# Side-chain requirements for a nanobody against a YdhG-like domain

The site addressed here, on a YdhG-like domain-containing protein from Bacteroidota, poses a mixed chemical problem. Its strands expose aromatic and methionine side chains, while arginines, lysines and polar loop residues lie around them. A binder has to cover the nonpolar surface and also compensate the polar groups that lose their water in the process.

Target sequence: MIRAIDDFFYSKSEPVNGCLNALRAFILKFSPDINEVWRYSMPFYNNHGKRVCYIWINKKTGWPYLGIVQGNLVNHPDLIAENRSKMKILPIDPCIDLPVNTITEILNLALSI

Starting nanobody (VHH, 125 residues): EVQLVESGGRLVRTGGSLRLSCAASGYTFEDYAMGWFRQAPGKEREVVAAISAIEDDTWYADSVKGRFTISRDNAKNTVYLQMNSLKPEDTAVYYCARNRVFDGPYDDRSEYDYWGQGTQVTVSS

Folding the sequences together gives this model.
């Protein structure tokens, strides 16, 4: 039986599949205290028991995005709310390399809360 | 099986208030976003409010902002819609719906996979 998180990360076509797995690896390497869980039918990343961020895909654009749970407390010019009141996201173009500097800035801010 | 049962719809006067309830069963309620939709006669079903599974992240249609409040009680597997300052144009059948996933476009009807039977709200002048 395939675990749901395995299905999420390995069932997408390229270039989305590579982008998702690169983002997953980057988040998990970012801090030894980050752990991955399958929650709310998507991958979530906790730090010291607190939910920090998640990975999902915008159905209309097909783009992966990094979601920040407490986005309302993170001031970063590349985070957008769209129709969310607290959470914010960073859309990620799957056709280019990860914006690692931007993701680093965002994760540093999110983890400092 | 997933079931959503709305209640609380009735006739109220313009300017009145009403609280709708939606009892959910057959799934892990706390894992899913929920929405309230409405359908007036001759109109398409439209989203009025949505609430995430976490952090009480909410969304409201412009036509109801400041008047309607969506909330949830995970212990009771129930989502609510508090409707204040009601207007005749709020007259509709109100439907509770489950979003397929935690986070997605809250205003995209195609992301909602289970629906209740609806409860009629009628606002009289």
């Amino acid at each position: 039986m395939i675990r749901a998180i395995d299905d999420f990360f390995y069932s997408k076509s390229e270039p989305v599949n590579g982008c998702l797995n690169a983002l997953r690896a980057f988040i998990l390497k970012f801090s030894p205290d980050i752990n991955e869980v399958w929650r709310y039918s998507m991958p979530f990343y906790n730090n010291h028991g607190k939910r920090v961020c998640y990975i999902w895909i915008n159905k209309k654009t097909g783009w992966p995005y990094l979601g920040i749970v407490q986005g309302n407390l993170v001031n970063h010019p590349d985070l957008i709310a769209e129709n969310r009141s607290k959470m914010k996201i960073l859309p990620i173009d799957p056709c280019i390399d990860l914006p690692v500097n931007t993701i680093t800035e965002i994760l540093n801010l999110a983890l400092s809360i | 099986e997933v079931q959503l049962v709305e209640s609380g719809g009735r006739l109220v006067r313009t300017g009145g208030s009403l609280r709708l309830s939606c009892a959910a069963s057959g799934y892990t309620f706390e894992d899913y976003a929920m929405g309230w939709f409405r359908q007036a006669p001759g109109k398409e079903r439209e989203v009025v409010a949505a609430i995430s599974a976490i952090e009480d992240d909410t969304w409201y249609a412009d036509s109801v902002k400041g008047r309607f409040t969506i909330s949830r009680d995970n212990a009771k597997n129930t989502v609510y819609l508090q409707m204040n300052s009601l207007k005749p144009e709020d007259t509709a059948v109100y439907y509770c719906a489950r979003n397929r996933v935690f986070d997605g476009p809250y205003d995209d009807r195609s992301e909602y996979d289970y629906w209740g039977q609806g409860t009629q709200v009628t606002v009289s002048s």

All structures and outcomes described here come from computational prediction and assessment of the interface, not from measurement. Numbering is sequential along each chain and follows no antibody scheme. Substitutions are always in the binder, and each variant is built on the current lead, the best design up to that point.

## CDR3 and its neighbors at the target's strands and K59

E111D shortens a CDR3 glutamate that rests against target K59 and forms a salt bridge with it. With E111D in place, predicted binding rises, and this variant becomes the current lead. The aspartate keeps both interactions, while binder D103 gains contact with target M42 and binder F102 leaves target Y54 and M87. A shorter, less flexible acid may hold the same ion pair at a lower entropic cost.

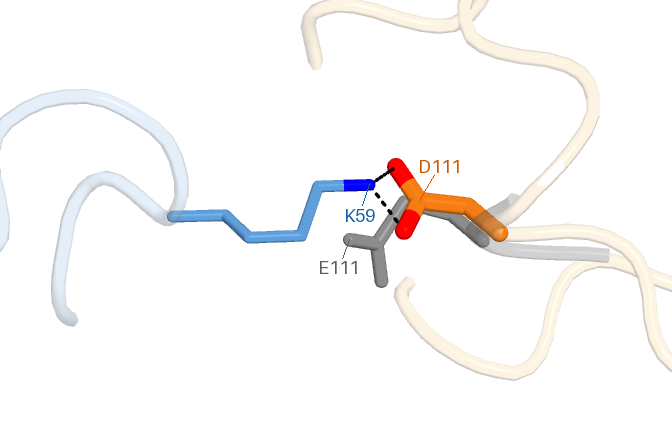
E111D beside target K59, with the old side chain in gray, the new one in orange and the target in blue. Dashes in these pictures mark polar contacts in a single prediction; only those that persist from model to model count as bonds in the text.

I54M and D103Y change two loops at once. In CDR2, binder I54 lies against target Y40, F44 and M87. In CDR3, binder D103 contacts target M42, hydrogen-bonds to target Y54 and Y65, and pairs with target R84. Introduce both substitutions and the result is a steep decline in predicted binding. No reliable pose emerges, so new contacts cannot be assigned. Loss of the carboxylate's polar network is a plausible cause, although I54M may contribute.

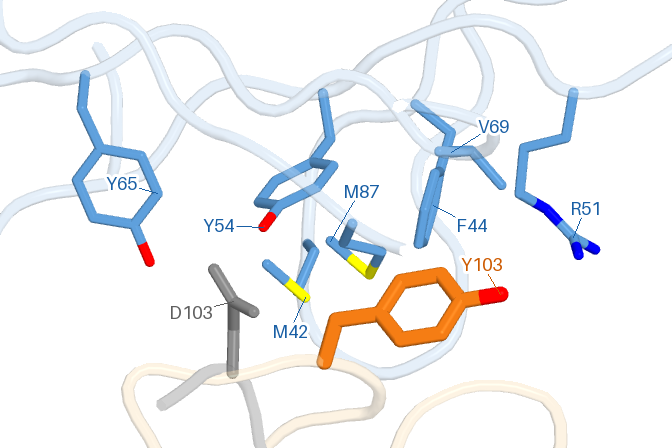
D103Y among target residues including M42, Y54, Y65 and M87.

W59A removes a CDR2 indole that leans on target N83, and V101Q replaces a CDR3 valine that grazes target W56. In this variant, modeled recognition of the target is about equal to that of the current lead, which is retained. Binder A59 still meets target N83, and binder Q101 stays at the margin of target W56, suggesting that neither original side chain contributes much.

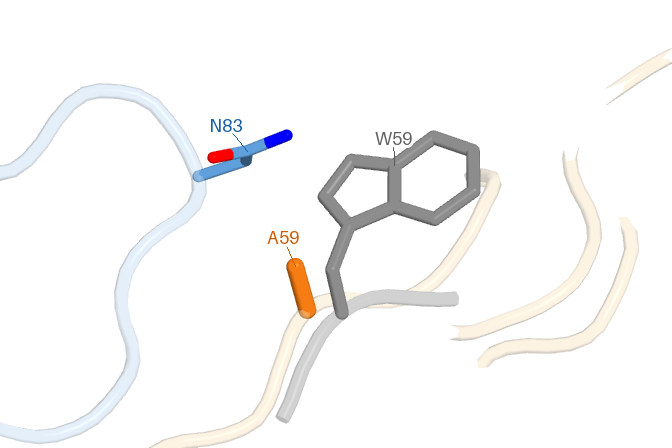
W59A next to target N83.

E30D shortens a CDR1 acid in marginal contact with target Y40, while F102I replaces a CDR3 ring seated on target Y40 and M42. In silico, the pair should not appreciably alter affinity, and it is not carried forward. Binder I102 covers the same two residues, and binder D30 remains peripheral. Elsewhere, binder D107 and D108 gain polar contacts with target N83 and K60, respectively, while binder D103 leaves target M42. An aromatic ring appears dispensable at position 102.

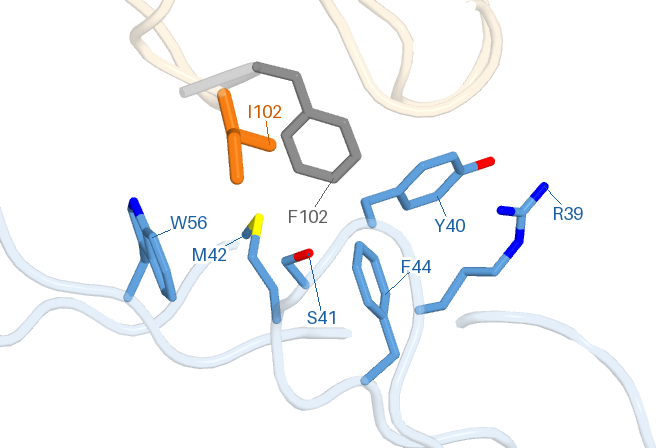
F102I with target Y40, M42, F44 and their neighbors.

W59N and P105Y alter two residues near target N83, which the tryptophan rests on and the CDR3 proline only brushes. Relative to the current lead, this variant is predicted to bind about the same, and it is set aside. Binder N59 keeps the contact with target N83. Binder Y105 lies against target N58 and K60 and hydrogen-bonds to the former. These added contacts bring no net benefit, perhaps because the loop gives up the rigidity of proline.

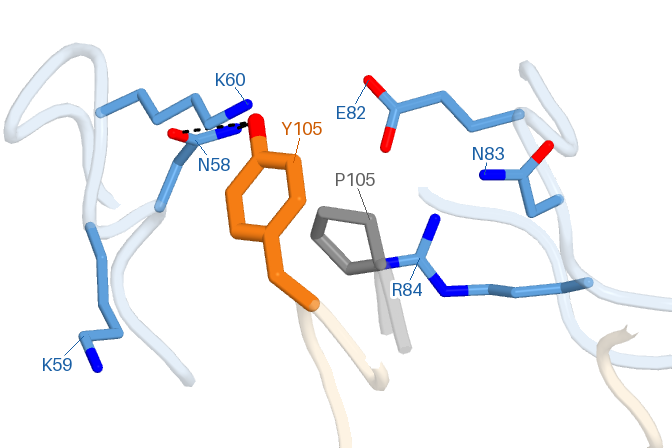
P105Y with target N58, K59, K60 and E82 to R84.

A33S adds a hydroxyl at a CDR1 position with no persistent target contact, and F102I again replaces the ring on target Y40 and M42. The combination modeled here appears to enhance binding, and both substitutions join E111D in the current lead. Binder S33 makes no consistent contact either, and binder I102 keeps the ring's partners, but the backbone of binder A53 gains a hydrogen bond to target Y40. Because F102I gives no gain alongside E30D, the serine may be helping indirectly by positioning the neighboring loops, though it is not tested alone.

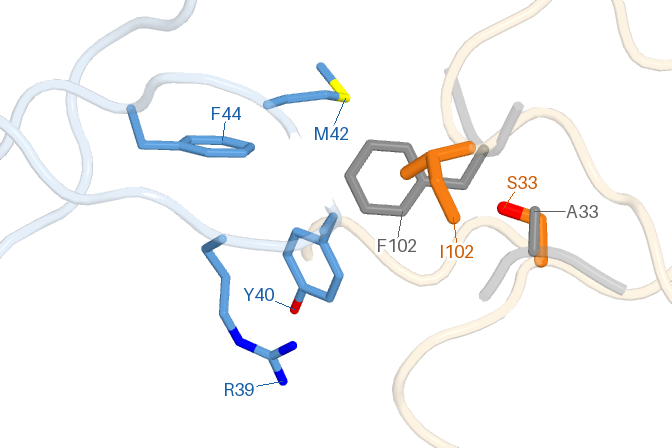
F102I and A33S with target R39, Y40, M42 and F44.

## CDR2 along the target's N83–M87 loop

D57I and W59H both fall in CDR2. Binder D57 hydrogen-bonds to the backbone of target S85, K86 and M87 and to the side chain of S85, while binder W59 contacts target N83. With both substitutions in place, predicted binding falls sharply, and the complex cannot be placed with confidence. Since position 59 accepts alanine and asparagine in other variants, D57I is the likelier cause. An isoleucine side chain cannot accept hydrogen bonds from the loop's amides.

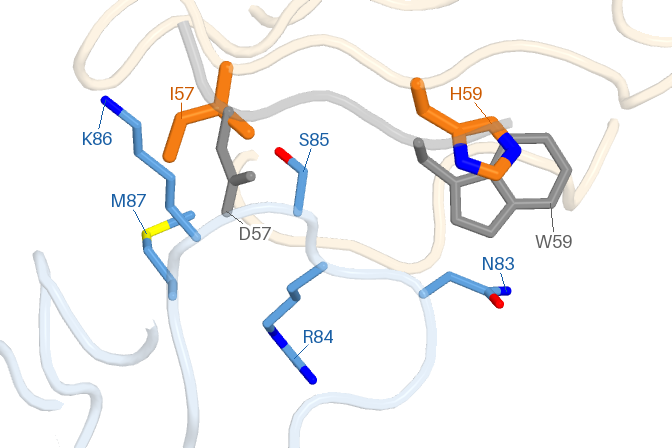
D57I and W59H along target residues N83 to M87.

S52G removes a side chain that skims target M87. It is paired with E55K, which reverses the charge of a residue that forms a salt bridge with target R51, contacts target V69 and bonds through its backbone to target K86. Introduce the pair and predicted binding declines. Binder G52 has no stable contact. Binder K55 keeps the backbone bond and lies against target V69 and K86, but the salt bridge is gone. A positive charge probably sits poorly between target R51 and K86, and glycine may also loosen CDR2, where binder A53 and T58 each lose a hydrogen bond.

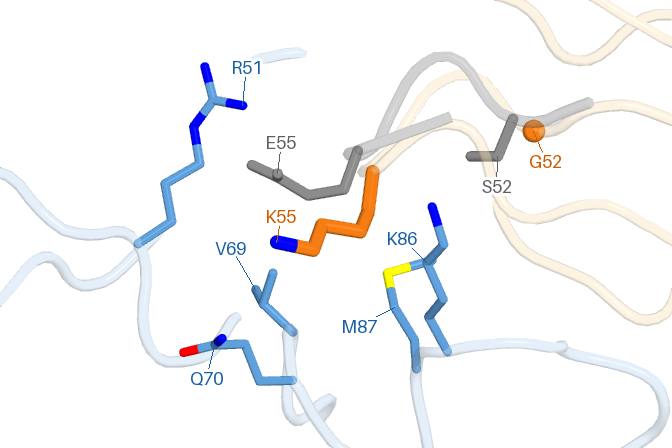
E55K and S52G with target R51, V69, Q70, K86 and M87.

## CDR3 over target Y40 and M42

I102V trims one carbon from the side chain on target Y40 and M42, and Y106K replaces a tyrosine at the fringe of target M87. In this variant, predicted recognition is greatly improved over the current lead, and both substitutions are carried forward. Binder V102 keeps both partners, binder K106 only grazes target N83, and binder P105 now settles against target K59. The salt bridge from binder E55 to target R51 disappears, so it seems to be dispensable. CDR3 may be seated better, but the contacts neither explain the size of the gain nor assign it to one substitution.

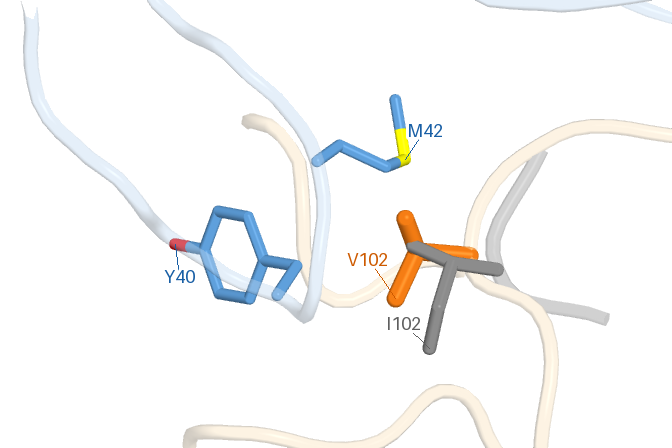
I102V against target Y40 and M42.

## CDR2 between target Y40, V69 and M87

S52M enlarges the serine bordering target M87, and D57N neutralizes the aspartate that lies along target R84 to M87 and bonds to that loop's backbone. Relative to the current lead, the variant is predicted to bind worse. Binder M52 now rests on target M87, and binder N57 retains the backbone hydrogen bonds but loses its close fit against target R84 and S85. A neutral amide probably suits this basic loop less well than a carboxylate does, although the methionine's bulk could also be responsible.

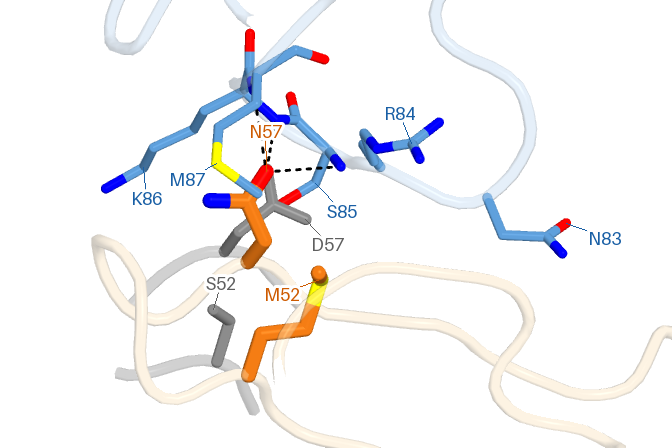
D57N and S52M beside target residues N83 to M87.

E55D, made alone, shortens the glutamate that reaches target V69 and bonds through its backbone to target K86. As modeled, it appears to impair binding severely. Binder D55 preserves the charge and the backbone bond but no longer reaches target V69, and binder P105 leaves target K59. Negative charge is thus insufficient here, and the extra methylene of glutamate probably supplies useful nonpolar contact.

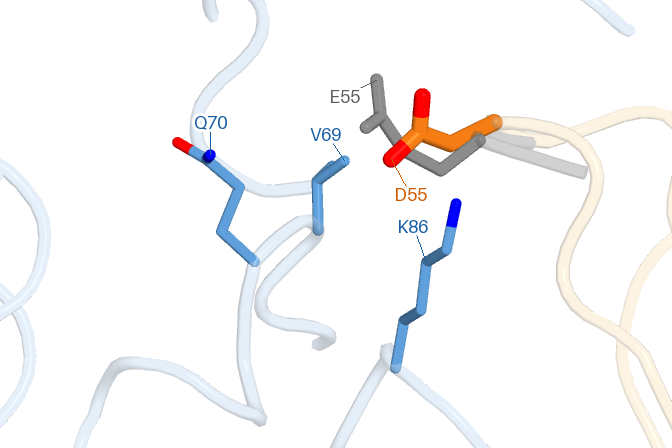
E55D with target V69, Q70 and K86.

S52T, also made alone, adds a methyl group to the serine that lightly contacts target M87. With S52T in place, predicted binding falls steeply. The threonine's own contact remains slight, but binder D57 loses its fit against target R84 and M87, and binder T58 loses its backbone hydrogen bond to target S85. Branching close to the backbone may push this stretch of CDR2 out of position. That reading fits the milder decline in the variant carrying the larger but unbranched methionine.

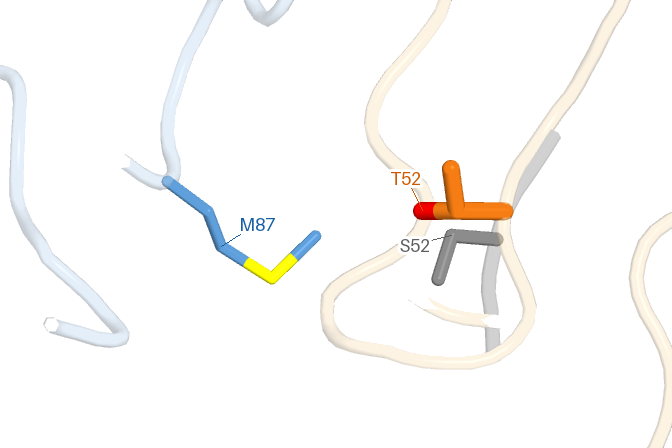
S52T next to target M87.

A53K lengthens an alanine that sits against target Y40 and bonds to it through the backbone. D108R accompanies it, reversing a CDR3 charge paired with target K59. Introduce the two and the model shows a large decline in binding. Binder K53 still contacts target Y40, now bonding to that residue's backbone, while binder R108 loses the salt bridge and lies near the like-charged target K60. Binder V102 also leaves target Y40, and binder D31 parts from target R39. Both crowding and charge repulsion are plausible causes.

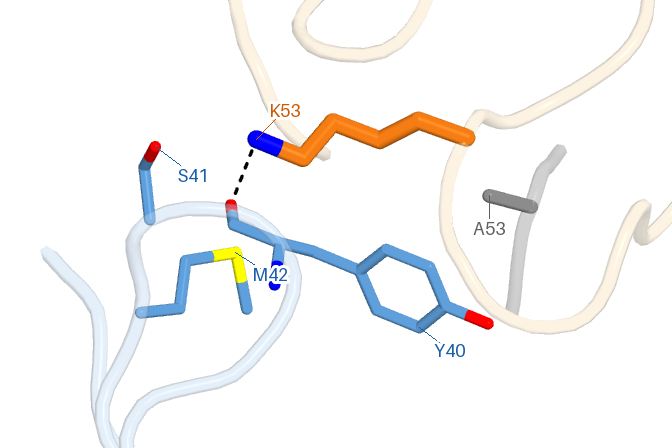
A53K with target Y40, S41 and M42.

E55I makes a nonpolar residue of the glutamate that meets target V69 and K86, and G104H adds a side chain where CDR3 passes lightly over target N83 and R84. In this variant, predicted recognition is far poorer than in the current lead. Binder I55 contacts target V69, K86 and M87, and binder H104 lies against target N83 and R84. However, the backbone bond from position 55 to target K86 is lost, as are the contacts of binder P105 and D108 with target K59. The added bulk may distort either loop at the expense of polar interactions.

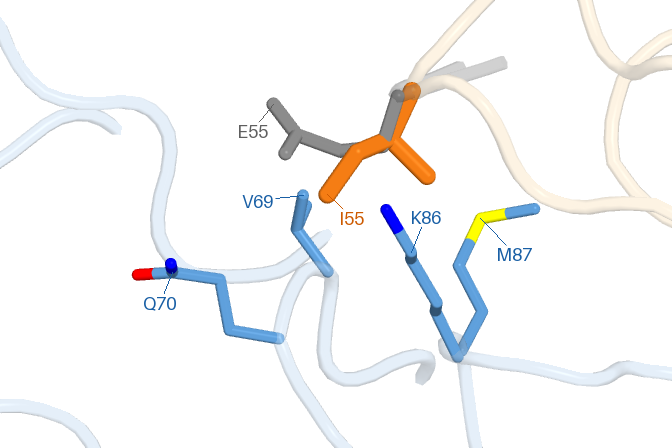
E55I with target V69, Q70, K86 and M87.

A53G deletes the methyl group facing target Y40, and D57T replaces the carboxylate bonded to the backbone of target S85 to M87. In silico, the pair should lower affinity greatly, and no dependable binding mode is found. Threonine probably cannot reproduce the aspartate's hydrogen bonds, which agrees with the losses in the other variants at position 57. A contribution from the more flexible glycine cannot be excluded.

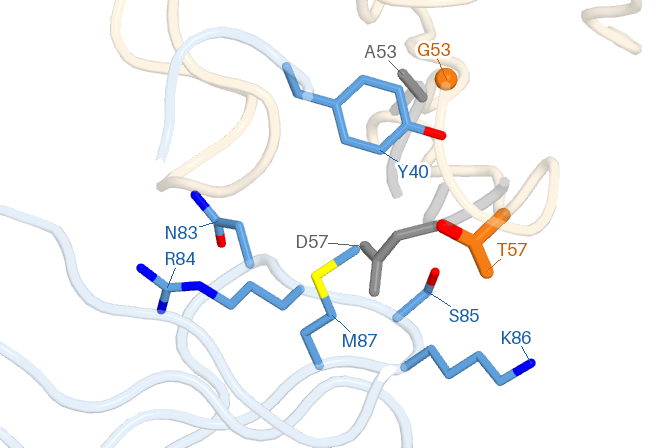
D57T and A53G with target Y40 and residues N83 to M87.

## The target's aromatic surface at Y40, Y54 and Y65

E30Y replaces the CDR1 glutamate at the edge of target R39 and Y40, and A53M enlarges the alanine that contacts and hydrogen-bonds to target Y40. Relative to the current lead, this variant is expected to bind far worse. Binder Y30 remains peripheral, while binder M53 stays against target Y40 but loses the backbone hydrogen bond. This points tentatively to position 53, where alanine may offer a fit that neither longer side chains nor glycine provide.

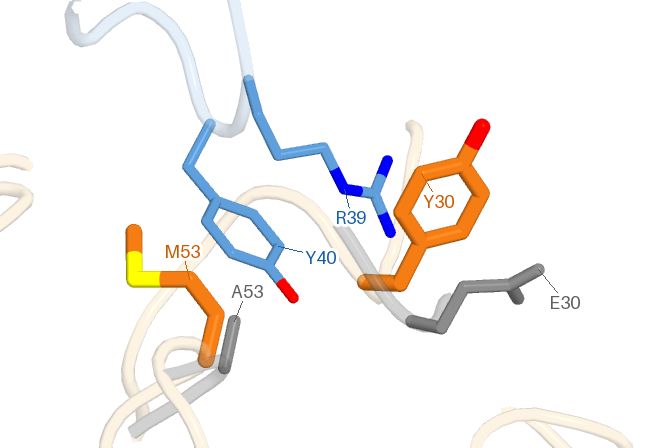
E30Y and A53M beside target R39 and Y40.

I54Q puts a polar amide where isoleucine covers target Y40, F44 and M87. With it, D103W replaces the aspartate that hydrogen-bonds to target Y54 and Y65, pairs with target R84 and bonds through its backbone to target W56. The modeled combination appears to impair binding severely, leaving no trustworthy pose to inspect. As with tyrosine at position 103, a large neutral ring probably cannot stand in for the compact carboxylate. Both of those variants also change binder I54, however, so the two positions cannot be separated.

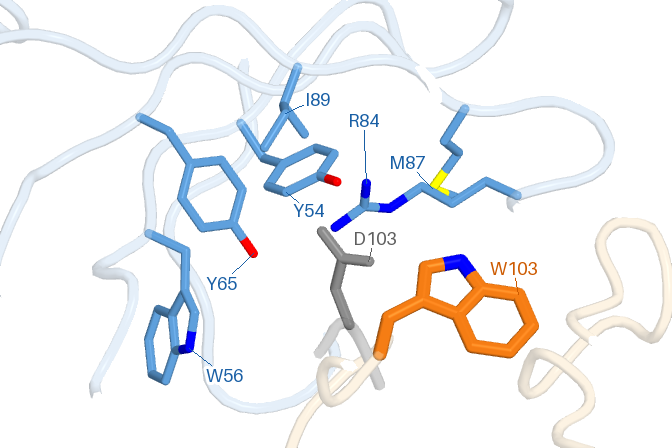
D103W among target residues including Y54, W56, Y65 and R84.

## What the target wants from a binder

The best design overall is the variant that introduced I102V and Y106K. It differs from the starting nanobody by A33S, F102V, Y106K and E111D, is predicted to bind far better, and has a confidently modeled interface.

Final sequence: EVQLVESGGRLVRTGGSLRLSCAASGYTFEDYSMGWFRQAPGKEREVVAAISAIEDDTWYADSVKGRFTISRDNAKNTVYLQMNSLKPEDTAVYYCARNRVVDGPKDDRSDYDYWGQGTQVTVSS

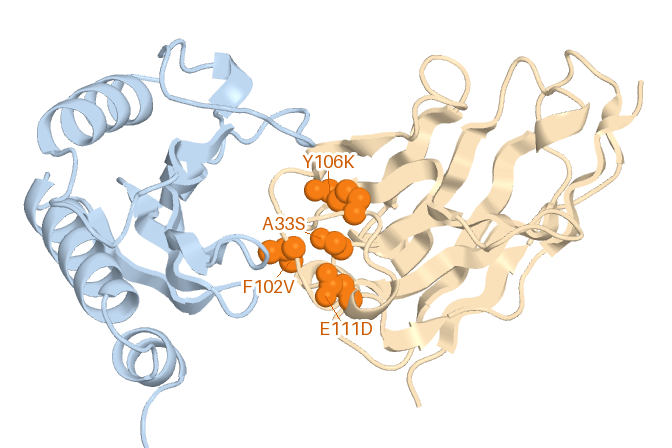
The whole final complex, with the target in pale blue, the binder in pale orange and the side chains that differ from the start as orange spheres.

The predictions favor acidic binder residues arranged around a compact nonpolar center. Binder D57 holds the backbone of target S85 to M87, and binder D103 links target Y54, Y65 and R84. Every variant replacing either aspartate fares worse, though each also carries a second substitution. Further out, binder D31 pairs with target R39, and binder D108 and D111 with target K59. The preferred length of the acid depends on the position, with single substitutions favoring aspartate at 111 but glutamate at 55, where it reaches target V69.

Over the surface formed by target Y40, M42, F44 and M87, the models favor modest aliphatic side chains, namely binder A53, I54 and V102. Binder position 52 is best left as serine. Binder S33 and K106 belong to favorable pairs, but their individual roles are unresolved, while positions 59, 101 and 105 tolerate the replacements in the variants that hold level.

The predictions argue against branching at binder position 52, long side chains at 53, large rings at 103, loss of the carboxylate at 57, and positive charge at 55 or 108. At this site they favor preserving the hydrogen bonds and fit of the loops over adding bulk to reach more of the target.